Researcher: The target is Mini-ribonuclease 3 from a Bacillota bacterium, possibly just one domain of it. The site is a mostly helical surface with an adjoining loop, and the starting design is a 63-residue minibinder.

Target sequence: MTTPTSRADQVERLPAGVLAYVGDAVYELYVRVRLVQGGLRDLDELHRGAVMRVSAKAQARTLAQLDTFLRSDELEVARRARNAHTGRGPRNAAVLDYRHSTGFEAVLGYLYLLGREERLREVIEKALTIADAPPGGPGQ

Starting binder: MLTRREQFEELAKAYKKAIKTNPEFAEEFKHGLEAVKDVLENEDLDDDEMARMYRKIYRRIVL

The two are predicted to dock like this:
């Protein structure tokens, strides 16, 4: 007799890279929609805005600021994705950014594949608020 | 067929060209170039991690 299979069991068994594969597309969609809703119409400006928000560096910083917002299961997913290759001394900053960005994207893929639409939107809205933080003061 | 290293070397060339031709975007493209260079210097990445990084970095310059 085979073990009963549930959506949650299947999603939790997915490799972290596969979860991040889904999360990459999910976040990019939300970012692009937000930029269009914000009034941008020029395709080059839309592309640049999206890249600045979905870059590994931006996502790594976003994940770091989400730490107290994420729930325990979400944090575990991020941890598993970041730690796929462990145990070296100091690493190049960009490689660390990409591992942390994989953690951020894995959380989004996890929530999406579980069908947790409301929680997914909450996490993405928090992430976009972090990414949209204005430079300097008023009048910029 | 390009090896993974050759793929990242071609990305480095593409990012250097993009910086020259798009000075108003230079900071974002310089960040991408730095990521490509770091991948080329890190010999303990496995093929799956390199494939994910290649795809993510490539999309940023093409799209």
């Amino acid at each position: 007799m085979t073990t009963p299979t549930s959506r949650a069991d299947q999603v939790e068994r997915l490799p972290a890279g596969v979860l991040a594969y889904v999360g990459d597309a999910v976040y990019e969609l939300y970012v692009r929609v937000r930029l269009v809703q914000g009034g941008l119409r020029d395709l080059d400006e839309l592309h640049r805005g999206a890249v600045m928000r979905v870059s590994a560096k931006a996502q790594a910083r976003t994940l770091a600021q989400l730490d107290t917002f994420l729930r325990s299961d979400e944090l575990e997913v991020a941890r598993r994705a970041r730690n796929a290759h462990t145990g070296r001394g100091p690493r190049n900053a960009a490689v660390l950014d990409y591992r942390h960005s994989t953690g951020f994207e894995a959380v989004l893929g996890y929530l999406y594949l579980l069908g947790r639409e409301e929680r997914l939107r909450e996490v993405i809205e928090k992430a976009l608020t972090i990414a949209d933080a204005p430079p300097g003061g008023p009048g910029q | 067929m390009l090896t993974r290293r050759e793929q990242f070397e071609e990305l480095a060339k593409a990012y250097k060209k993009a910086i020259k031709t798009n000075p108003e975007f230079a900071e974002e493209f310089k960040h991408g170039l730095e990521a490509v260079k770091d991948v080329l210097e890190n010999e303990d990445l496995d093929d799956d991690e390199m494939a994910r990084m290649y795809r993510k970095i490539y999309r940023r310059i093409v799209l």

How do they meet?

Modeller: Structures and outcomes here are computed rather than measured, with each effect reflecting how a predicted interface scores. Binder helix 2 lies against target Val51, Lys57, Ala94 and Tyr98. Helix 3 also covers Tyr98, and extends Lys56, Arg59 and Arg60 toward the target's acidic Asp24, Glu28 and Glu105. Each step modifies the incumbent, the best design so far, and is compared with it.

Researcher: What does Asp38Glu do in helix 2?

Modeller: It scores below the starting design, which stays. Asp38 touches target Asn92 and hydrogen-bonds to the backbone of Ala94. Glutamate keeps the charge but may be too long for that arrangement. The variant has no reliable placement, so its contacts are unknown.

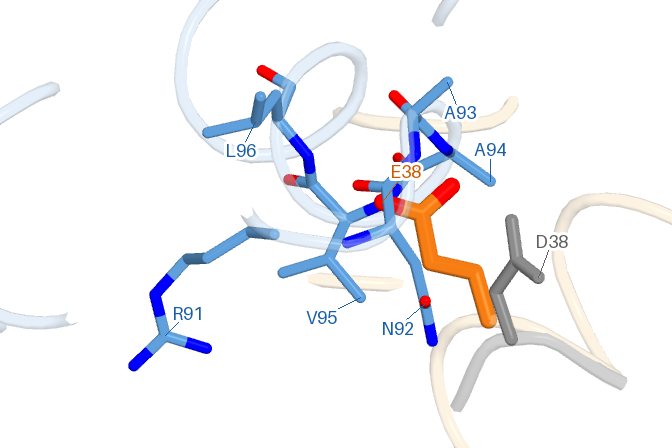
Asp38Glu, overlaid on the earlier pose near target Asn92 and Ala94, with the old side chain gray, the new one orange and target residues blue. Throughout, dashed lines are the polar contacts of just the one model drawn; a bond that most other predictions lack is treated as absent in the text.

Researcher: And Ile57Leu, in helix 3?

Modeller: Predicted binding is far stronger, and this becomes the incumbent. Both isomers rest against target Tyr98, but leucine branches farther from the backbone and generally suits helices better. It may let the binder settle more closely, since binder Phe25 now reaches target Val51, and binder His31 reaches target Ala94 and Asp97.

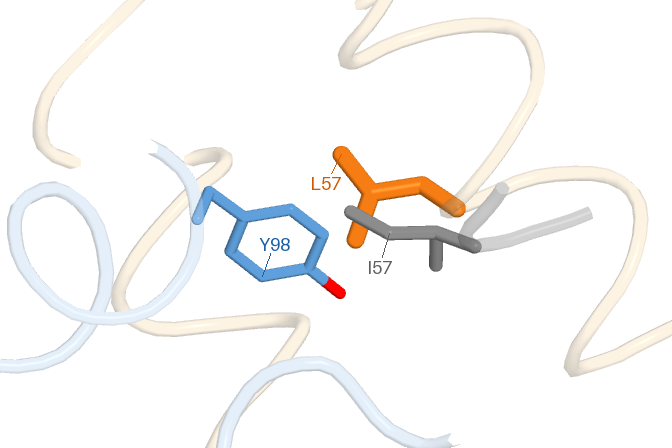
Ile57Leu beside target Tyr98.

Researcher: How about Glu28Phe + Arg52Phe + Arg60Glu, across helices 2 and 3?

Modeller: The combination scores below the incumbent and is dropped. Binder Phe28 touches target Met52 and Ser55 but lacks glutamate's hydrogen bond to Ser55. Binder positions 52 and 60 lose their salt bridges to target Glu105 and Glu28, respectively, although Glu60 hydrogen-bonds to target Tyr98 and the Ala56 backbone. Removing positive charge beside an acidic patch is a plausible cost, but no change is isolated.

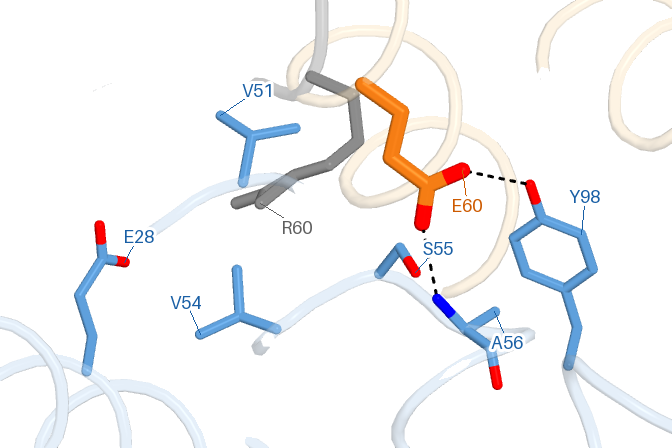
Arg60Glu among target Glu28, Ser55, Ala56 and Tyr98.

Researcher: What happens with Glu49Ser + Leu57Gln, both in helix 3?

Modeller: Predicted binding is weaker, so the incumbent stays. Ser49 still touches target Arg99 but cannot keep glutamate's salt bridge, and its hydrogen bond to target His85 goes too. Gln57 remains against target Tyr98, offering the ring a polar amide in place of hydrocarbon. Either change could be responsible.

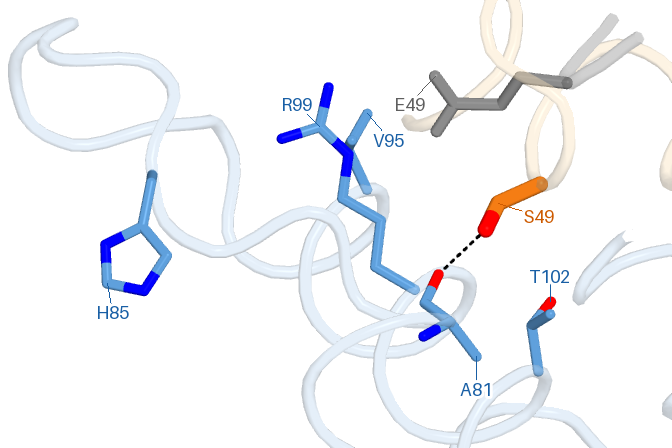
Glu49Ser near target His85 and Arg99.

Researcher: And Glu34Asp + Glu43Gly + Leu57Lys?

Modeller: That scores far below the incumbent and is discarded. Beforehand, the backbone of Glu34 in helix 2 hydrogen-bonds to target Asn92, loop residue Glu43 has no steady partner, and Leu57 meets target Tyr98. The variant cannot be placed confidently. A charge at the hydrophobic position 57 is a likely culprit, though the other changes may contribute.

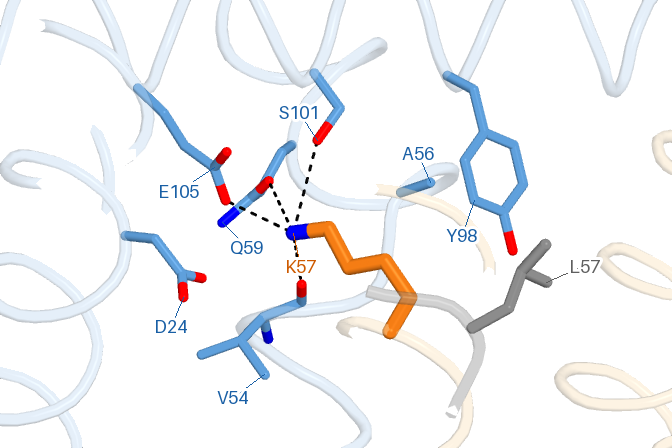
Leu57Lys near target Asp24, Tyr98 and Glu105.

Researcher: What about Asp38Leu + Asp46His, in helix 2 and the following loop?

Modeller: The pair is predicted to be strongly deleterious and is not kept. In the incumbent, Asp38 forms a salt bridge with target Arg91 and a hydrogen bond to the Asn92 backbone. Leucine lies against the same target loop but can make neither. His46 sits closer to target His85 than aspartate does, apparently without compensating.

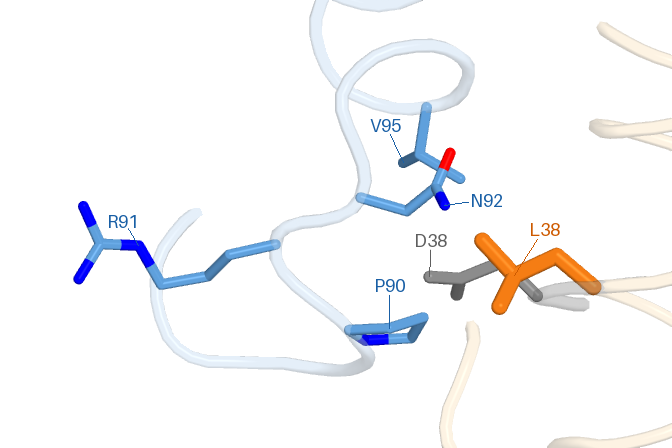
Asp38Leu beside target Pro90, Arg91, Asn92 and Val95.

Researcher: How does Arg52Tyr fare in helix 3?

Modeller: It scores below the incumbent and is set aside. Arginine touches target Gly17 and pairs with Glu105, whereas tyrosine contacts target Ala20, Tyr21 and Thr102 and hydrogen-bonds to Glu105. The added packing may not repay the lost charge pair. Binder Asp38 also loses some contact with the target loop.

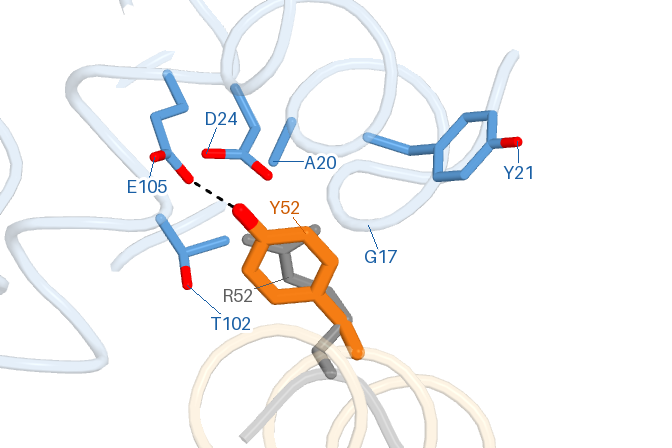
Arg52Tyr among target Ala20, Tyr21, Thr102 and Glu105.

Researcher: What do Leu45Ala + Leu63Ser do, in the loop and at the C-terminus?

Modeller: Predicted binding is far weaker, so both leucines stay. Leu45 leans on target Arg91, while the shorter alanine has no steady partner. Binder position 63 hydrogen-bonds to target His47 before and after. Losing hydrophobic bulk may loosen the binder's seating, as binder His31 also leaves target Asp97 and Tyr98.

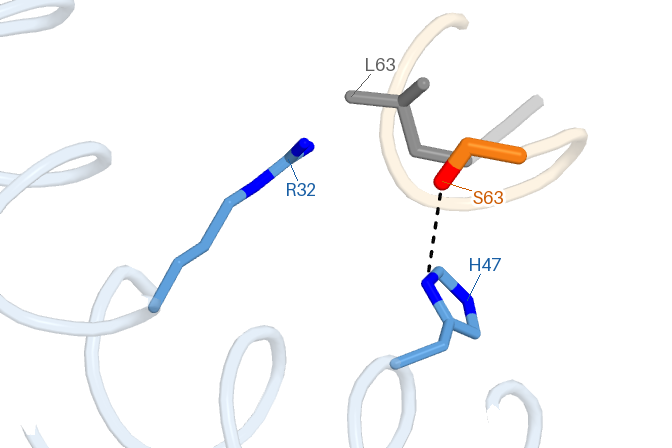
Leu63Ser near target Arg32 and His47.

Researcher: And Val36Ile + Arg52Tyr + Arg55Tyr, across helices 2 and 3?

Modeller: This is predicted to be beneficial, and all three changes carry forward. Tyr52 lies across target Gly17, Ala20, Tyr21 and Thr102, hydrogen-bonding to Glu105 and the Ala20 backbone. Where Arg55 has no steady contact, Tyr55 meets target Tyr21 and hydrogen-bonds to Asp24. Binder position 36 stays off the interface. Since Arg52Tyr alone scores lower, the gain seems to need one or both companions, with Tyr55 the more visible candidate.

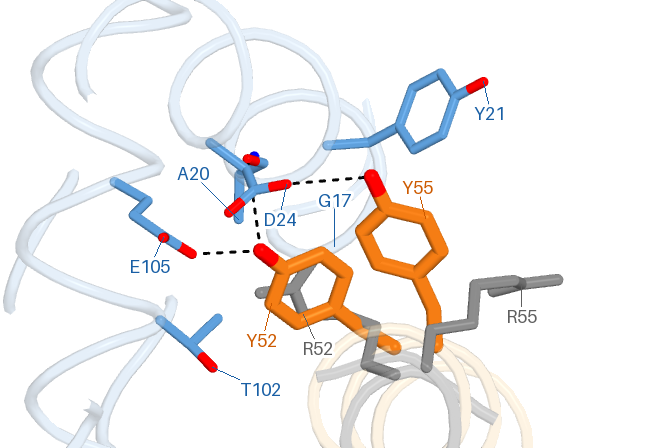
Arg52Tyr + Arg55Tyr beside target Ala20, Tyr21, Asp24 and Glu105.

Researcher: What about Leu45Ile + Asp46Pro in the loop?

Modeller: The step is predicted to be neutral, and the incumbent stands. Binder position 45 gives up target His85 and only grazes Arg99, while position 46 loses faint contacts with target Ala84 and His85. Those contacts therefore seem to contribute little.

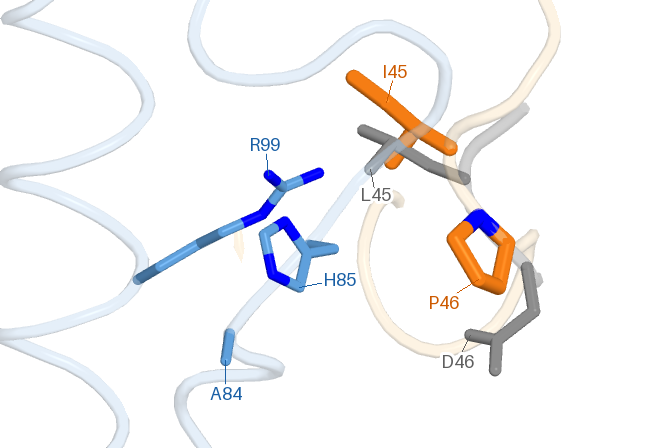
Leu45Ile + Asp46Pro near target Ala84, His85 and Arg99.

Researcher: How does Leu45Met + Glu49Lys + Arg60Glu compare?

Modeller: It scores below the incumbent and is dropped. Met45 loses target His85. Lys49 touches target Asn83 but forfeits glutamate's bonds to His85 and Arg99, and that arginine may now repel it. Glu60 again hydrogen-bonds to target Tyr98 and the Ala56 backbone, replacing an arginine that only brushes target Val51 and Val54. The charge reversals are suspects, but their effects cannot be separated.

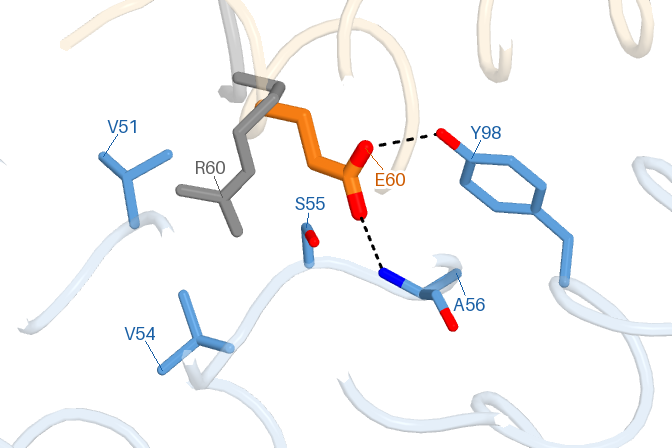
Arg60Glu beside target Ser55, Ala56 and Tyr98.

Researcher: And Leu45Glu + Asp46Lys, in the loop?

Modeller: Predicted binding is much weaker, and neither is kept. Glu45 loses target His85, Lys46 settles against target Ala84, and binder Lys56 loses a hydrogen bond to the target's Val54 backbone. These modest shifts do not explain so large a drop.

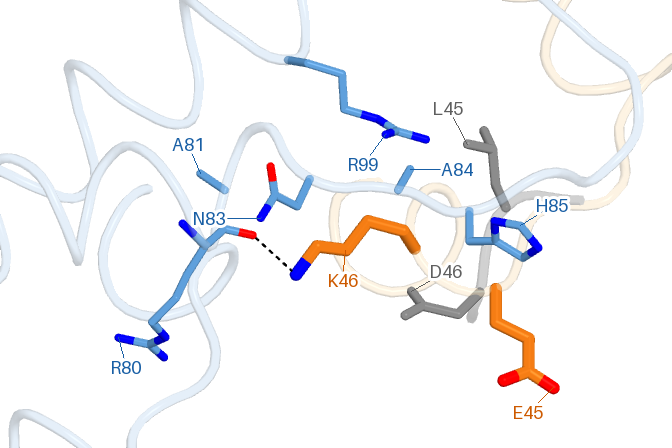
Leu45Glu + Asp46Lys near target Ala84, His85 and Arg99.

Researcher: What comes of Tyr15Phe + Ala35Leu + Lys56Tyr, one in each helix?

Modeller: They score far below the incumbent, which stays. Binder position 15 remains off the interface, and Leu35 keeps alanine's target neighbours, Ala94, Val95 and Tyr98. Tyr56 still touches target Tyr98 and hydrogen-bonds to Ser101, but lysine's salt bridges to target Asp24 and Glu105 are gone. That loss may be the main cost, even though binder Arg60 takes up both acids.

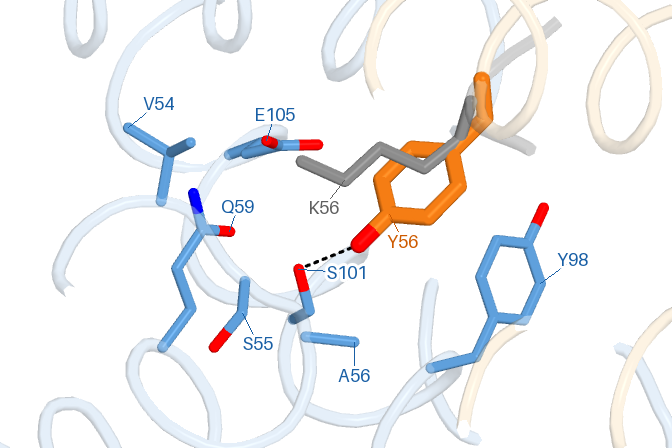
Lys56Tyr among target Gln59, Tyr98, Ser101 and Glu105.

Researcher: What does Ala35Phe do in helix 2?

Modeller: Predicted binding is about the same, so alanine stays. The ring keeps contact with target Val95 and Tyr98 but not Ala94. Binder Glu34 and Asp38 lose contacts with target Asn92, while binder Arg60 gains salt bridges to target Asp24 and Glu28. Bulk seems tolerable here, perhaps through offsetting adjustments.

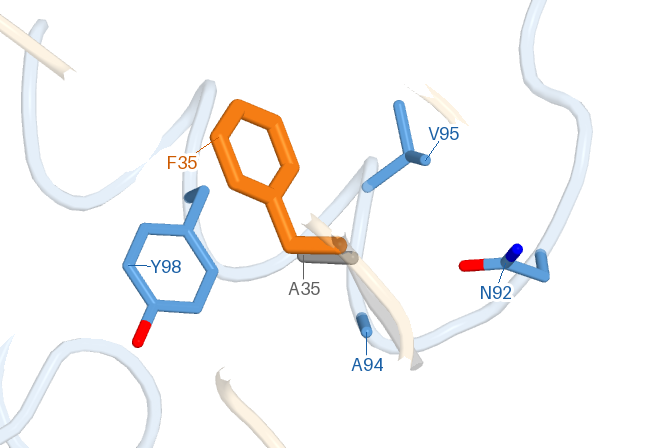
Ala35Phe beside target Asn92, Ala94, Val95 and Tyr98.

Researcher: And Tyr15Val + Asn42Leu + Leu45Phe, in helix 1 and the loop?

Modeller: The set is predicted to be strongly deleterious and is discarded. In the incumbent, Asn42 grazes target Arg91, Leu45 touches target His85, and Tyr15 has no steady target partner. The variant's position is too uncertain to assign contacts. Shrinking Tyr15 or reshaping the loop could disturb the binder's own fold, but that is conjecture.

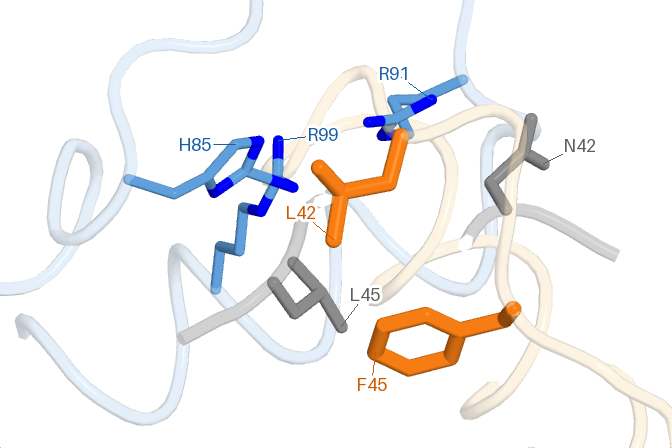
Asn42Leu + Leu45Phe, overlaid on the earlier pose near target His85, Arg91 and Arg99.

Researcher: How about Glu24Asp + Asp46Ala + Leu57Phe?

Modeller: Predicted binding is weaker, and the incumbent holds. In the binder's loops, Asp24 keeps the salt bridge to target Arg48 but loses glutamate's packing, and Ala46 remains marginal. Phe57 still meets target Tyr98, while neighbouring binder Lys56 loses hydrogen bonds to target Val54 and Gln59. The larger ring may fit less well than leucine, though it is not tested alone.

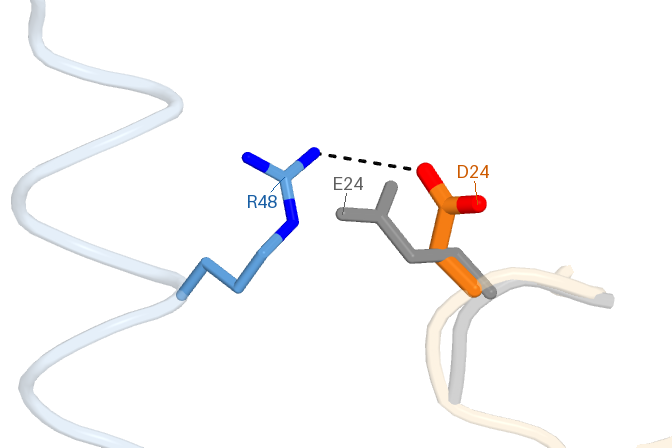
Glu24Asp beside target Arg48.

Researcher: What about His31Asp + Lys37Leu + Leu45Tyr, in helix 2 and the loop?

Modeller: That is predicted to be deleterious and is not adopted. His31 nestles among target Lys57, Ala94, Asp97 and Tyr98, hydrogen-bonding to Asp97. Aspartate only skims Ala94, possibly because Asp97 repels it. Neither Leu37 nor Tyr45 has a steady target contact. Binder Leu57 also leaves target Tyr98, and binder Lys56 loses target Asp24.

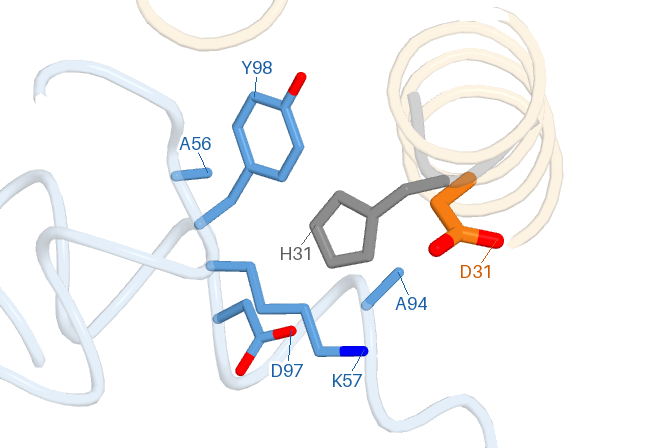
His31Asp among target Lys57, Ala94, Asp97 and Tyr98.

Researcher: And Glu34Ser + Arg59Lys, in helices 2 and 3?

Modeller: The pair scores above the incumbent and replaces it. Ser34 hydrogen-bonds to target Asn92, as the Glu34 backbone does, and Lys59 preserves the salt bridges to target Asp24 and Glu28. Binder Arg60 gains packing against target Val51, while binder Lys56 loses its hydrogen bonds to target Val54 and Gln59. The contacts do not clearly explain the gain, and neither change can be credited alone.

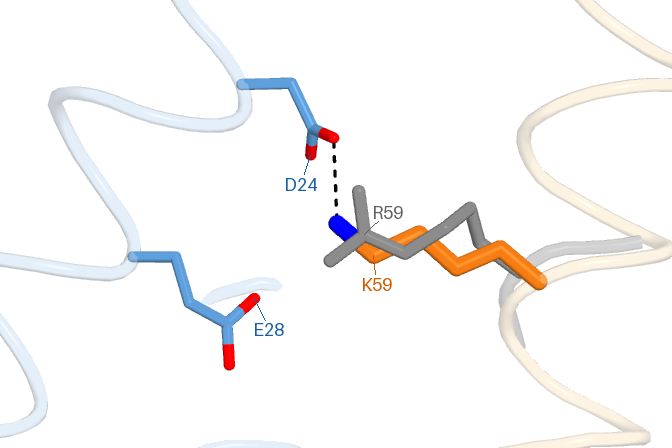
Arg59Lys facing target Asp24 and Glu28.

Researcher: Which design is best overall?

Modeller: The one carrying Glu34Ser + Val36Ile + Arg52Tyr + Arg55Tyr + Ile57Leu + Arg59Lys. It scores far above the start, and its interface is predicted with confidence.

Final binder: MLTRREQFEELAKAYKKAIKTNPEFAEEFKHGLSAIKDVLENEDLDDDEMAYMYYKLYKRIVL

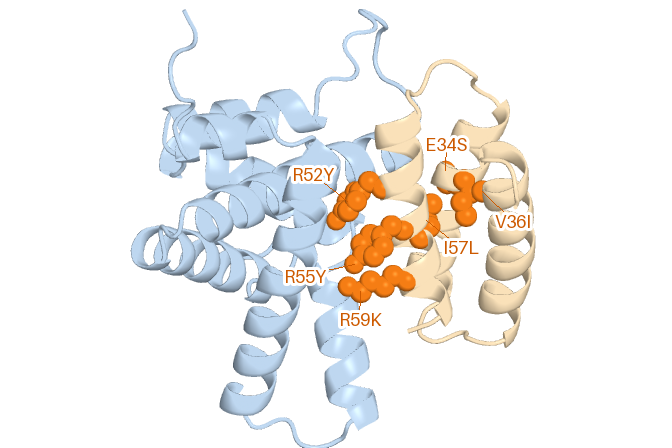
The whole final complex, with the target pale blue, the binder pale orange and side chains that differ from the start as orange spheres.

Researcher: So what does this target want from a binder?

Modeller: The predictions favor close packing around target Tyr98, supplied by binder His31, Ala35, Met53 and Leu57. Leucine at 57 has the clearest support from a single change, while position 35 also tolerates phenylalanine.

They favor positive side chains at binder positions 56 and 59, facing target Asp24, Glu28 and Glu105, and acids at binder positions 38 and 49, facing target Arg91 and Arg99. Tyrosines at binder positions 52 and 55 cover the surface around target Tyr21 and are favored together, in the company of Ile36.

The single changes to avoid are Asp38Glu and an unaccompanied Arg52Tyr. Combined changes argue, less directly, against polar or aromatic residues at binder position 57, an acid at 31 or 60, and losing the charge at 38, 49 or 56. At binder position 45, only isoleucine appears in place of leucine without a predicted loss, so a branched hydrophobic side chain is the cautious choice.